# Mutating a minibinder against a YgiT-type zinc finger protein

The target is a YgiT-type zinc finger protein from Bacillaceae.

Target sequence: MILAPEKNDYRVKTTCSCGNTAKRREGNSEFFIGPRKIIIKNIPHFYCSYCDKEIFDSTLGTEDLLMYAFKNNMNEVDWNEKSLYI

Starting binder: HLYEKYRKKMSEEEFRKFFEKNPKLMKKILKEAREIMRERGLTEISDEQYEEILEEIFKKLNLNISEKEAPYFFAFNLPFLKKFLN

The predicted pose of the binder on its target:
């Protein structure tokens, strides 16, 4: 059952597909939904400095925030304010 | 590659109309694709692998998705699958 999202995000690192460690950070990231680019500000993710790759936890509901932003014709949304939108 | 090809050929307005008619289906297909990746131990997929997975999902869900419609599902799902590895 996957009806409840993660209540906390305690991971400080994860393993990148390249095999190296990706460290947790918060920052602005570009996402595409169809042909539209949307910036999510302050989103927690993991960064692999060896690949220059951002890795996002699929359980955080990021697609719902992006769908909301797209539906409302927004070019950016702030992760810290997502409860106001969805 | 295939994602860039499809993204460049669809207008934002066309994608929006398709998305607004099918938001639950688009999310369901994304969920199914993530489950297949987990079941097969895949942490990365190529555009071609995703296309094969998408066809499997259409068959599993008894969906009659035309060649004209498939690019919208591809354009919606692939960016999430490539960025959200879990």
């Amino acid at each position: 059952m996957i009806l409840a999202p993660e209540k906390n995000d305690y991971r400080v690192k994860t393993t990148c597909s390249c095999g190296n460690t990706a460290k947790r950070r918060e920052g602005n990231s570009e996402f595409f939904i169809g042909p539209r680019k949307i910036i999510i500000k302050n989103i927690p993710h993991f960064y692999c400095s060896y690949c220059d790759k951002e890795i996002f936890d699929s359980t955080l509901g990021t697609e719902d925030l992006l769908m909301y932003a797209f539906k409302n014709n927004m070019n950016e949304v702030d992760w810290n304010e997502k409860s106001l939108y969805i | 590659h295939l994602y860039e090809k499809y993204r460049k050929k669809m207008s934002e307005e066309e994608f929006r109309k398709f998305f607004e008619k099918n938001p639950k289906l688009m999310k369901k297909i994304l969920k199914e694709a993530r489950e297949i990746m987990r079941e097969r131990g895949l942490t990365e997929i190529s555009d071609e692998q995703y296309e094969e997975i998408l066809e499997e999902i259409f068959k599993k869900l008894n969906l009659n998705i035309s060649e004209k419609e498939a690019p919208y599902f591809f354009a919606f799902n692939l960016p999430f699958l490539k960025k959200f590895l879990n």

All structures and outcomes here are computed predictions, not measurements.

## Step 1: F80L + L85I

With F80L + L85I, predicted binding is greatly improved. In the binder's C-terminal tail, Leu85 only grazes target Phe56, whereas Ile85 nestles against target Thr14, Phe46 and Ile55 and makes backbone hydrogen bonds with Phe56 and Ser58. In binder helix 4, residue 80 trades target Glu63 and Leu66 for Phe31. A better seated tail probably explains the gain, though either mutation could be responsible. This design becomes the template, on which further mutations are made.

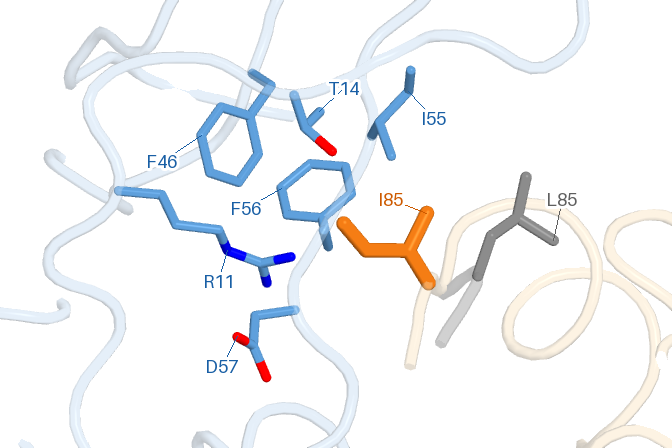
L85I near target Thr14, Phe46, Ile55 and Phe56, with the old side chain gray, the new one orange and target residues blue. Each close-up shows one of several predicted models, with close polar atoms joined by dashes; some don't hold up in repeat predictions, and the text doesn't count them.

## Step 2: R34K + K83Y

R34K + K83Y is expected to hurt, so the template stays. In binder helix 2, Lys34 keeps the salt bridge to target Glu63 but loses arginine's hydrogen bond to the Ser58 backbone, perhaps for lack of reach. In the tail, Tyr83 preserves the backbone pairing with target Phe56, but its packing moves from Phe31 and Phe56 to Lys53 and Ile55.

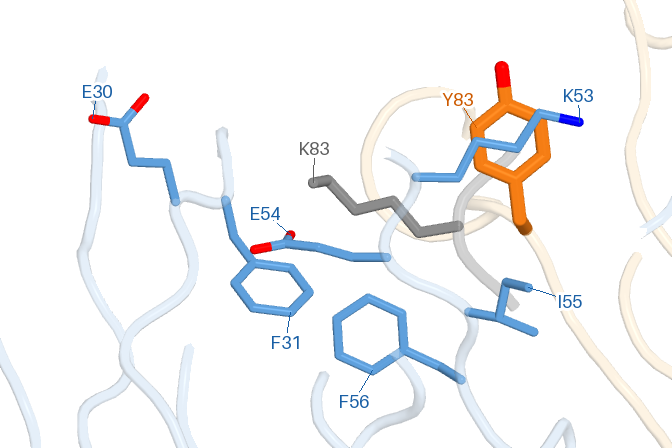
K83Y with target Phe31, Lys53, Ile55 and Phe56.

## Step 3: E12A + L30F

E12A + L30F gives a much poorer predicted binder and is dropped. Alanine at position 12, in helix 2, cannot form glutamate's salt bridge to target Arg36. Binder Phe30 lies against target Glu63 as leucine does, but nearby binder Arg34 loses its hold on both Glu63 and Ser58. The larger ring may crowd it out.

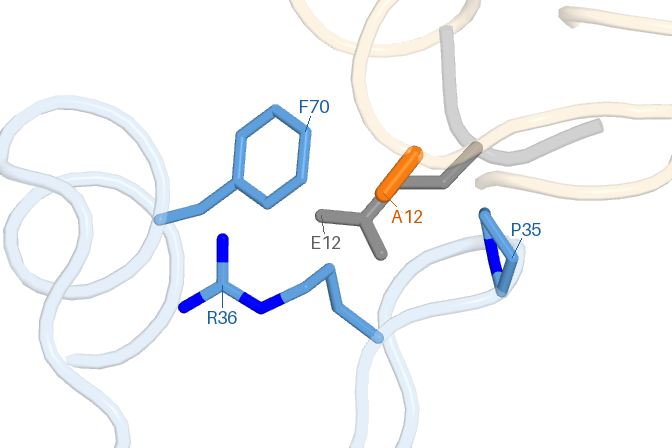
E12A beside target Pro35, Arg36 and Phe70.

## Step 4: E12N + F84A

The predicted effect of E12N + F84A is negative, and neither is kept. Binder Asn12 still touches target Pro35 but has no charge to pair with Arg36. In the tail, Phe84 rests on target Phe56, Ser58 and Thr62, while Ala84 instead meets Ile55 and bonds to the Phe56 backbone, suggesting that the tail resettles without the ring.

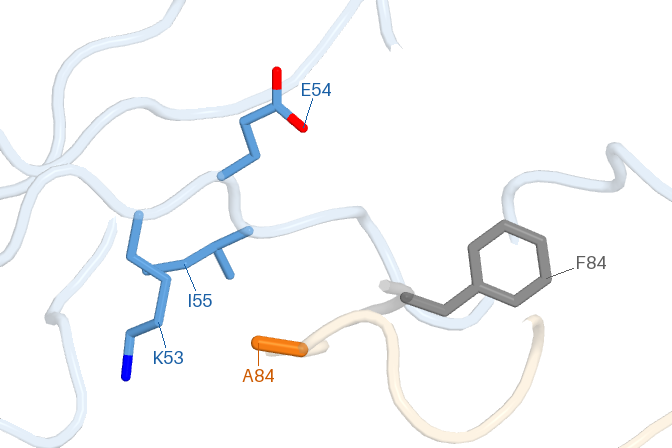
F84A near target Lys53, Glu54 and Ile55, with the old binder overlaid on the new pose.

## Step 5: E44Y + L80S

E44Y + L80S is predicted to bind far more weakly than the template. Glu44, in a binder loop, hydrogen-bonds to target Ser17 and forms a salt bridge with Lys53, while binder Leu80 touches target Phe31. Neither replacement finds a lasting partner. A charge pair and a hydrophobic contact vanish together, and either loss could matter.

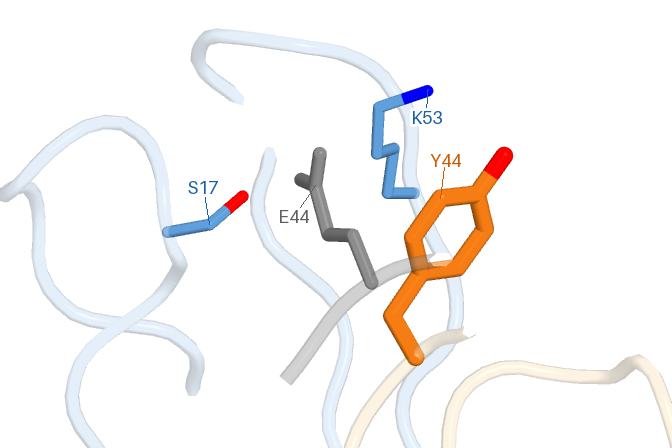
E44Y with target Ser17 and Lys53.

## Step 6: E12Q + F84I

Predicted binding is reduced by E12Q + F84I, and the template stands. Binder Ile84 retains the ring's target partners and adds Phe31 and Glu63, so there is no obvious packing deficit there. Binder Gln12 has glutamate's shape without its charge and loses target Arg36. That makes the missing salt bridge a plausible cause, although binder Ile85 also slips off target Thr14.

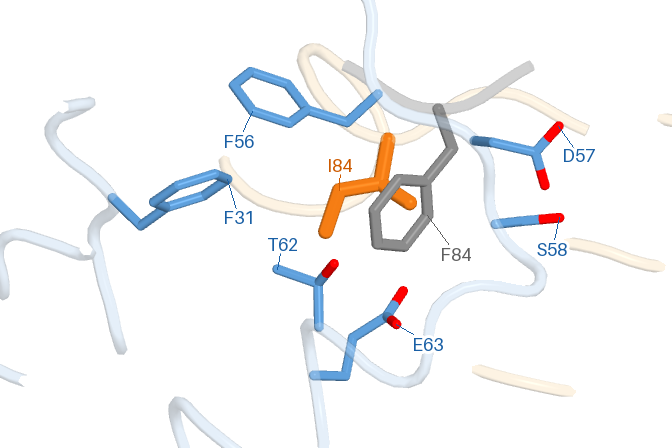
F84I among target Phe31, Phe56, Ser58, Thr62 and Glu63.

## Step 7: F76L + I85L

F76L + I85L makes a poorer predicted binder and is set aside. In helix 4, Phe76 spans target Ile33 and Met67, but the smaller leucine reaches only Ile33. Binder Leu85 loses target Phe46. Both changes thin the hydrophobic packing, which may account for the result. The tail's backbone hydrogen bonds survive, so they do not require isoleucine.

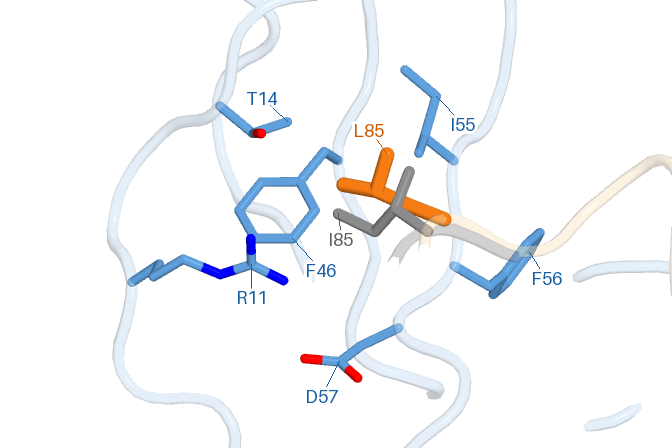
I85L against target Thr14, Phe46, Ile55 and Phe56.

## Step 8: R16N + F19V

R16N + F19V, both in helix 2, is expected to hurt badly and is not carried forward. Binder Arg16 lies along target Phe70 and hydrogen-bonds to its backbone and to Asn73, despite the like charge of target Arg36 nearby. Asn16 exchanges all this for a hydrogen bond to Arg36. Binder Val19 keeps target Phe70 but loses Met67. The shorter side chains seem to loosen the grip on the target's helix.

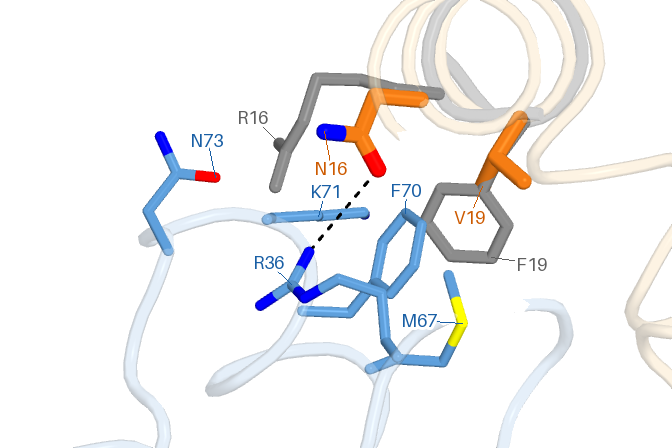
R16N + F19V facing target Arg36, Met67, Phe70 and Asn73.

## Step 9: F84Y + I85T

With F84Y + I85T, the design is predicted to bind more weakly, leaving the template in place. Binder Tyr84 stays on target Phe56 and Ser58 and gains hydrogen bonds to Thr62. Binder Thr85, branched like isoleucine but smaller and polar, loses both its packing and its backbone bonds to the target. The new polar contacts apparently cannot make up for a loosened tail.

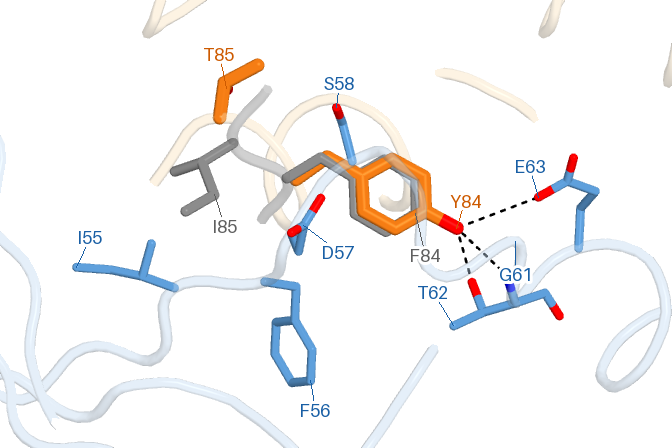
F84Y + I85T near target Ile55, Phe56, Ser58 and Thr62.

## Step 10: A75G + F84V

A75G + F84V has a negative predicted effect and is discarded. In helix 4, Gly75 retains the backbone hydrogen bond to target Gly34 but loses alanine's packing there, and glycine may also destabilize the helix. Binder Val84 touches only target Ser58, probably being too short to cover Phe56 and Thr62 as well.

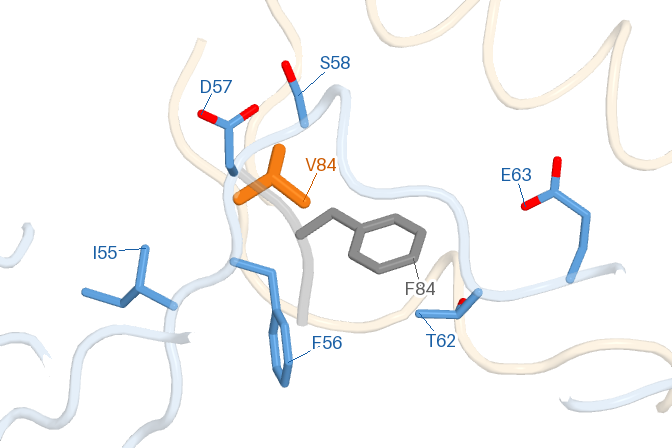
F84V with target Phe56, Ser58 and Thr62.

## Step 11: A75V + K83H

A75V + K83H is predicted to bind more tightly and becomes the new template. Binder Val75 sits against target Gly34, though without alanine's backbone hydrogen bond. Binder His83 keeps the backbone pairing with target Phe56 and gives up lysine's packing against Phe31 and Phe56. These local losses do not explain the gain. Small adjustments elsewhere may contribute, as binder Phe84 now reaches target Phe31 and binder Arg7 meets target Pro35.

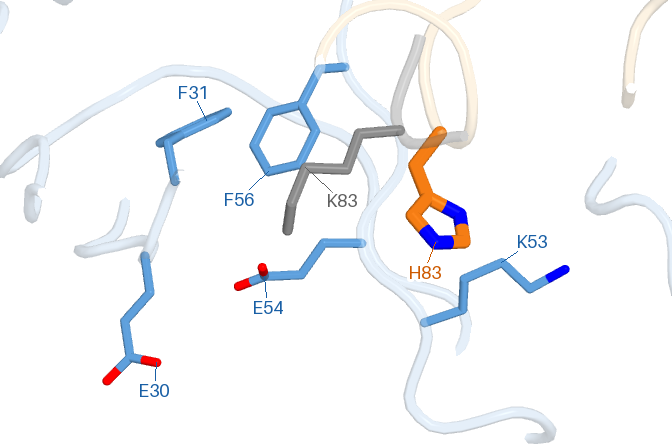
K83H beside target Phe31, Lys53, Glu54 and Phe56.

## Step 12: R16E + V75L

R16E + V75L reduces predicted binding relative to the new template. An acid might seem well placed near target Arg36, but binder Glu16 forms no salt bridge. It still touches target Phe70, yet cannot donate arginine's hydrogen bonds to that residue's backbone and to Asn73. Binder Leu75 only brushes target Gly34, so its shape may fit less well than valine's.

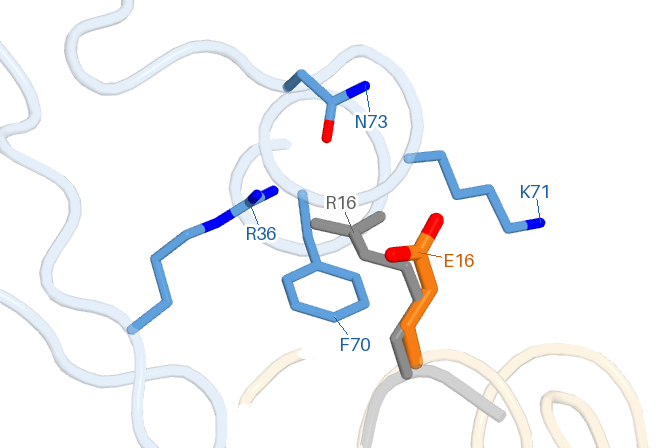
R16E with target Arg36, Phe70, Lys71 and Asn73.

## Step 13: L42I + D47E

Predicted binding is essentially unchanged by L42I + D47E, and the template is retained. Binder positions 42, in a loop, and 47, in helix 3, make no persistent target contact before or after. Conservative swaps off the interface presumably have little to disturb.

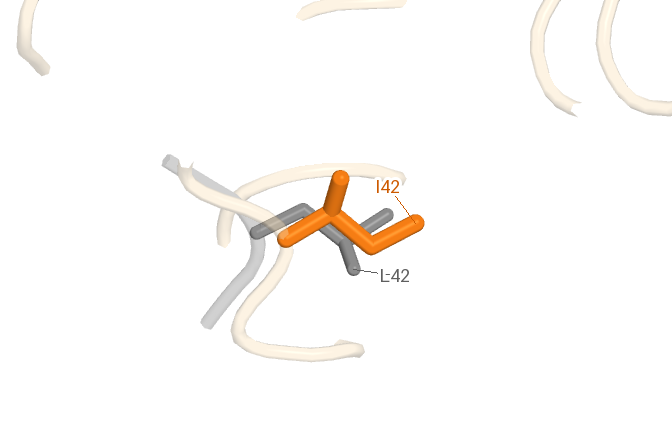
L42I, with no target residue near enough to draw.

## Step 14: Y50M + H83K

The predicted effect of Y50M + H83K is about neutral, so neither is adopted. Position 50, in binder helix 3, has no stable target partner either way. The pose shifts, and the restored Lys83 trades the backbone bond to target Phe56 for hydrogen bonds to Ser29 and Glu30, packing with Phe31 and Phe56, and a salt bridge to Glu54. Histidine therefore looks dispensable. This hints that Val75 matters in step 11, although Y50M clouds the comparison.

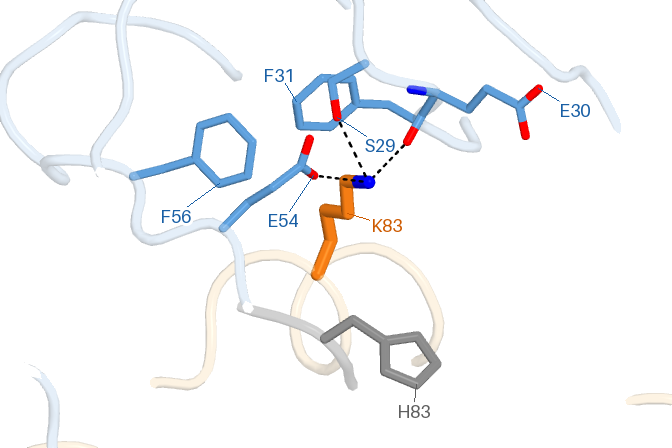
H83K near target Ser29, Glu30, Phe31, Glu54 and Phe56, with the old binder overlaid on the new pose.

## Step 15: F15Y + F76W

F15Y + F76W yields a poorer predicted binder and is not kept. Tyr15, in binder helix 2, still contacts target Ile33, Gly34, Pro35 and Phe70, and binder Trp76 still spans target Ile33 and Met67. The direct contacts offer no explanation. Binder Arg7 and Glu12 do change partners, so the added bulk may subtly alter the fit.

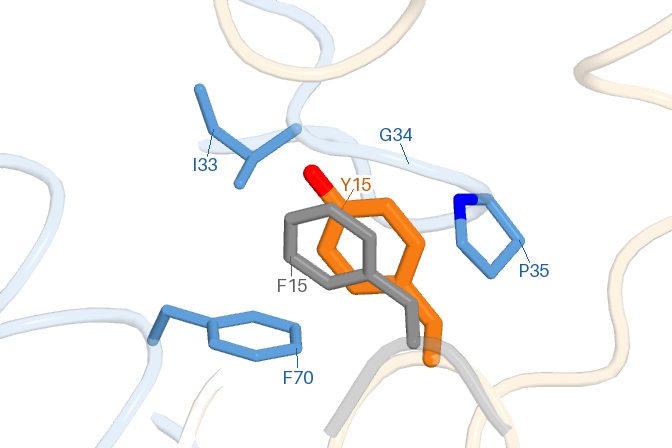
F15Y among target Ile33, Gly34, Pro35 and Phe70.

## Step 16: E12Y + N86S

E12Y + N86S is expected to hurt, and the template holds. Binder Tyr12 stays against target Arg36 and Phe70 and hydrogen-bonds to Arg36 and Asn73, but the salt bridge is gone. At the binder's C-terminus, Ser86 loses the hydrogen bonds that Asn86 makes with target Arg11 and Ser58. The lost charge, the freer terminus or both could be the cause.

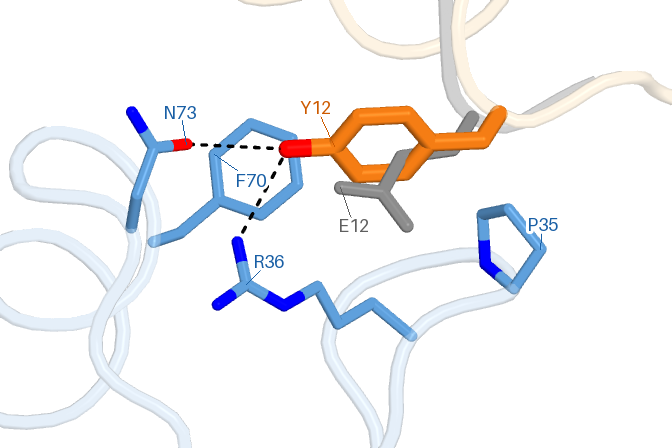
E12Y beside target Pro35, Arg36, Phe70 and Asn73.

## Step 17: F76L + L80V

Predicted binding is sharply reduced by F76L + L80V, and both are dropped. Binder Leu76 loses target Met67 and only skims Ile33 and Gly34. Binder Leu80 by now lies just within reach of target Glu63 and Leu66, and valine loses even that. Shrinking side chains on successive turns probably leaves helix 4 poorly seated.

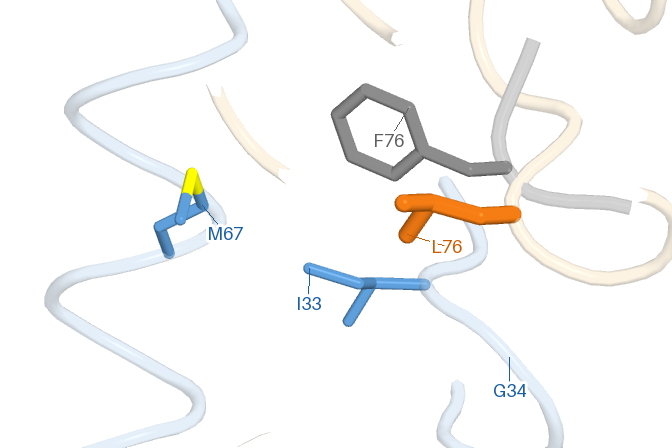
F76L with target Ile33, Gly34 and Met67.

## Step 18: F84H + I85N

F84H + I85N is predicted to bind much more weakly than the template. Binder His84 keeps target Ser58 but loses Phe31, Phe56 and Thr62. Binder Asn85 holds on to target Ile55 and the Phe56 backbone, while losing Thr14, Phe46 and the hydrogen bonds to Ser58. Polar side chains appear ill suited to these largely hydrophobic patches.

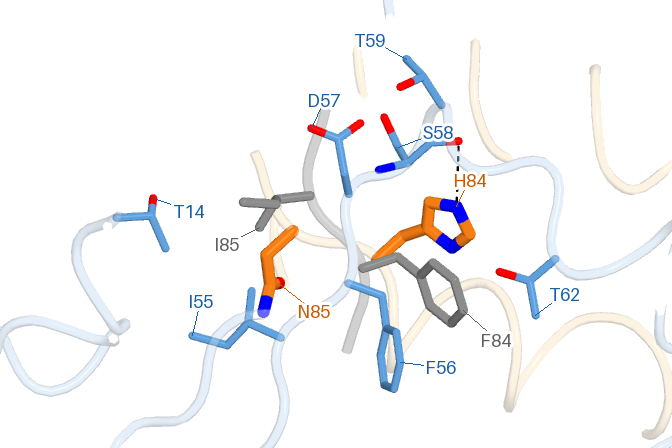
F84H + I85N near target Thr14, Ile55, Phe56, Ser58 and Thr62.

## The final design

The best design is the template from step 11, carrying A75V + F80L + K83H + L85I. It is a far better predicted binder than the start, and its interface is modelled with confidence.

Final binder: HLYEKYRKKMSEEEFRKFFEKNPKLMKKILKEAREIMRERGLTEISDEQYEEILEEIFKKLNLNISEKEAPYFFVFNLPLLKHFIN

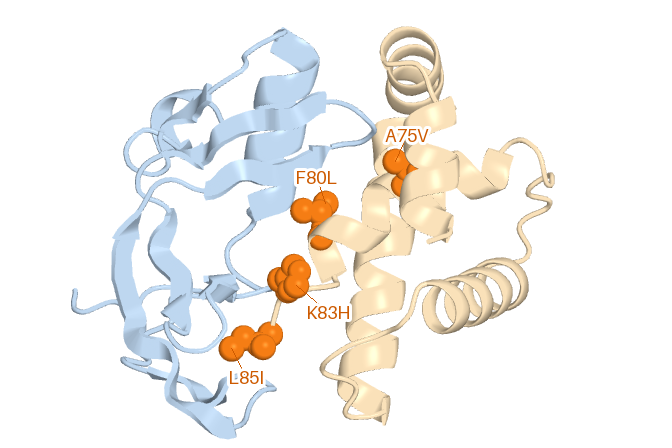
The final complex, with the target pale blue, the binder pale orange and side chains that differ from the start as orange spheres.

## What this target wants

Because the mutations come in pairs, preferences at single positions are inferences. The predictions favor a binder tail that pairs its backbone with target Phe56 and Ser58 and anchors itself through hydrophobic side chains. Binder Phe84 covers target Phe31, Phe56 and Thr62, binder Ile85 fits against target Thr14, Phe46 and Ile55, and binder Asn86 adds hydrogen bonds. Position 83 accepts histidine or lysine.

In helix 4, they favor a compact valine at 75 against target Gly34, phenylalanine at 76 across target Ile33 and Met67, and leucine at 80. From helix 2, binder Phe15 and Phe19 extend this hydrophobic face to target Phe70.

Around that face, they favor specific charged residues. Binder Glu12 pairs with target Arg36, and every variant replacing it fares worse. Binder Arg16 donates hydrogen bonds to target Phe70 and Asn73, binder Arg34 links target Glu63 and Ser58, and binder Glu44 engages target Ser17 and Lys53.

The predictions argue against removing those charges, shrinking the hydrophobic anchors or making them polar, and adding further bulk at binder positions 15, 30, 75 or 76.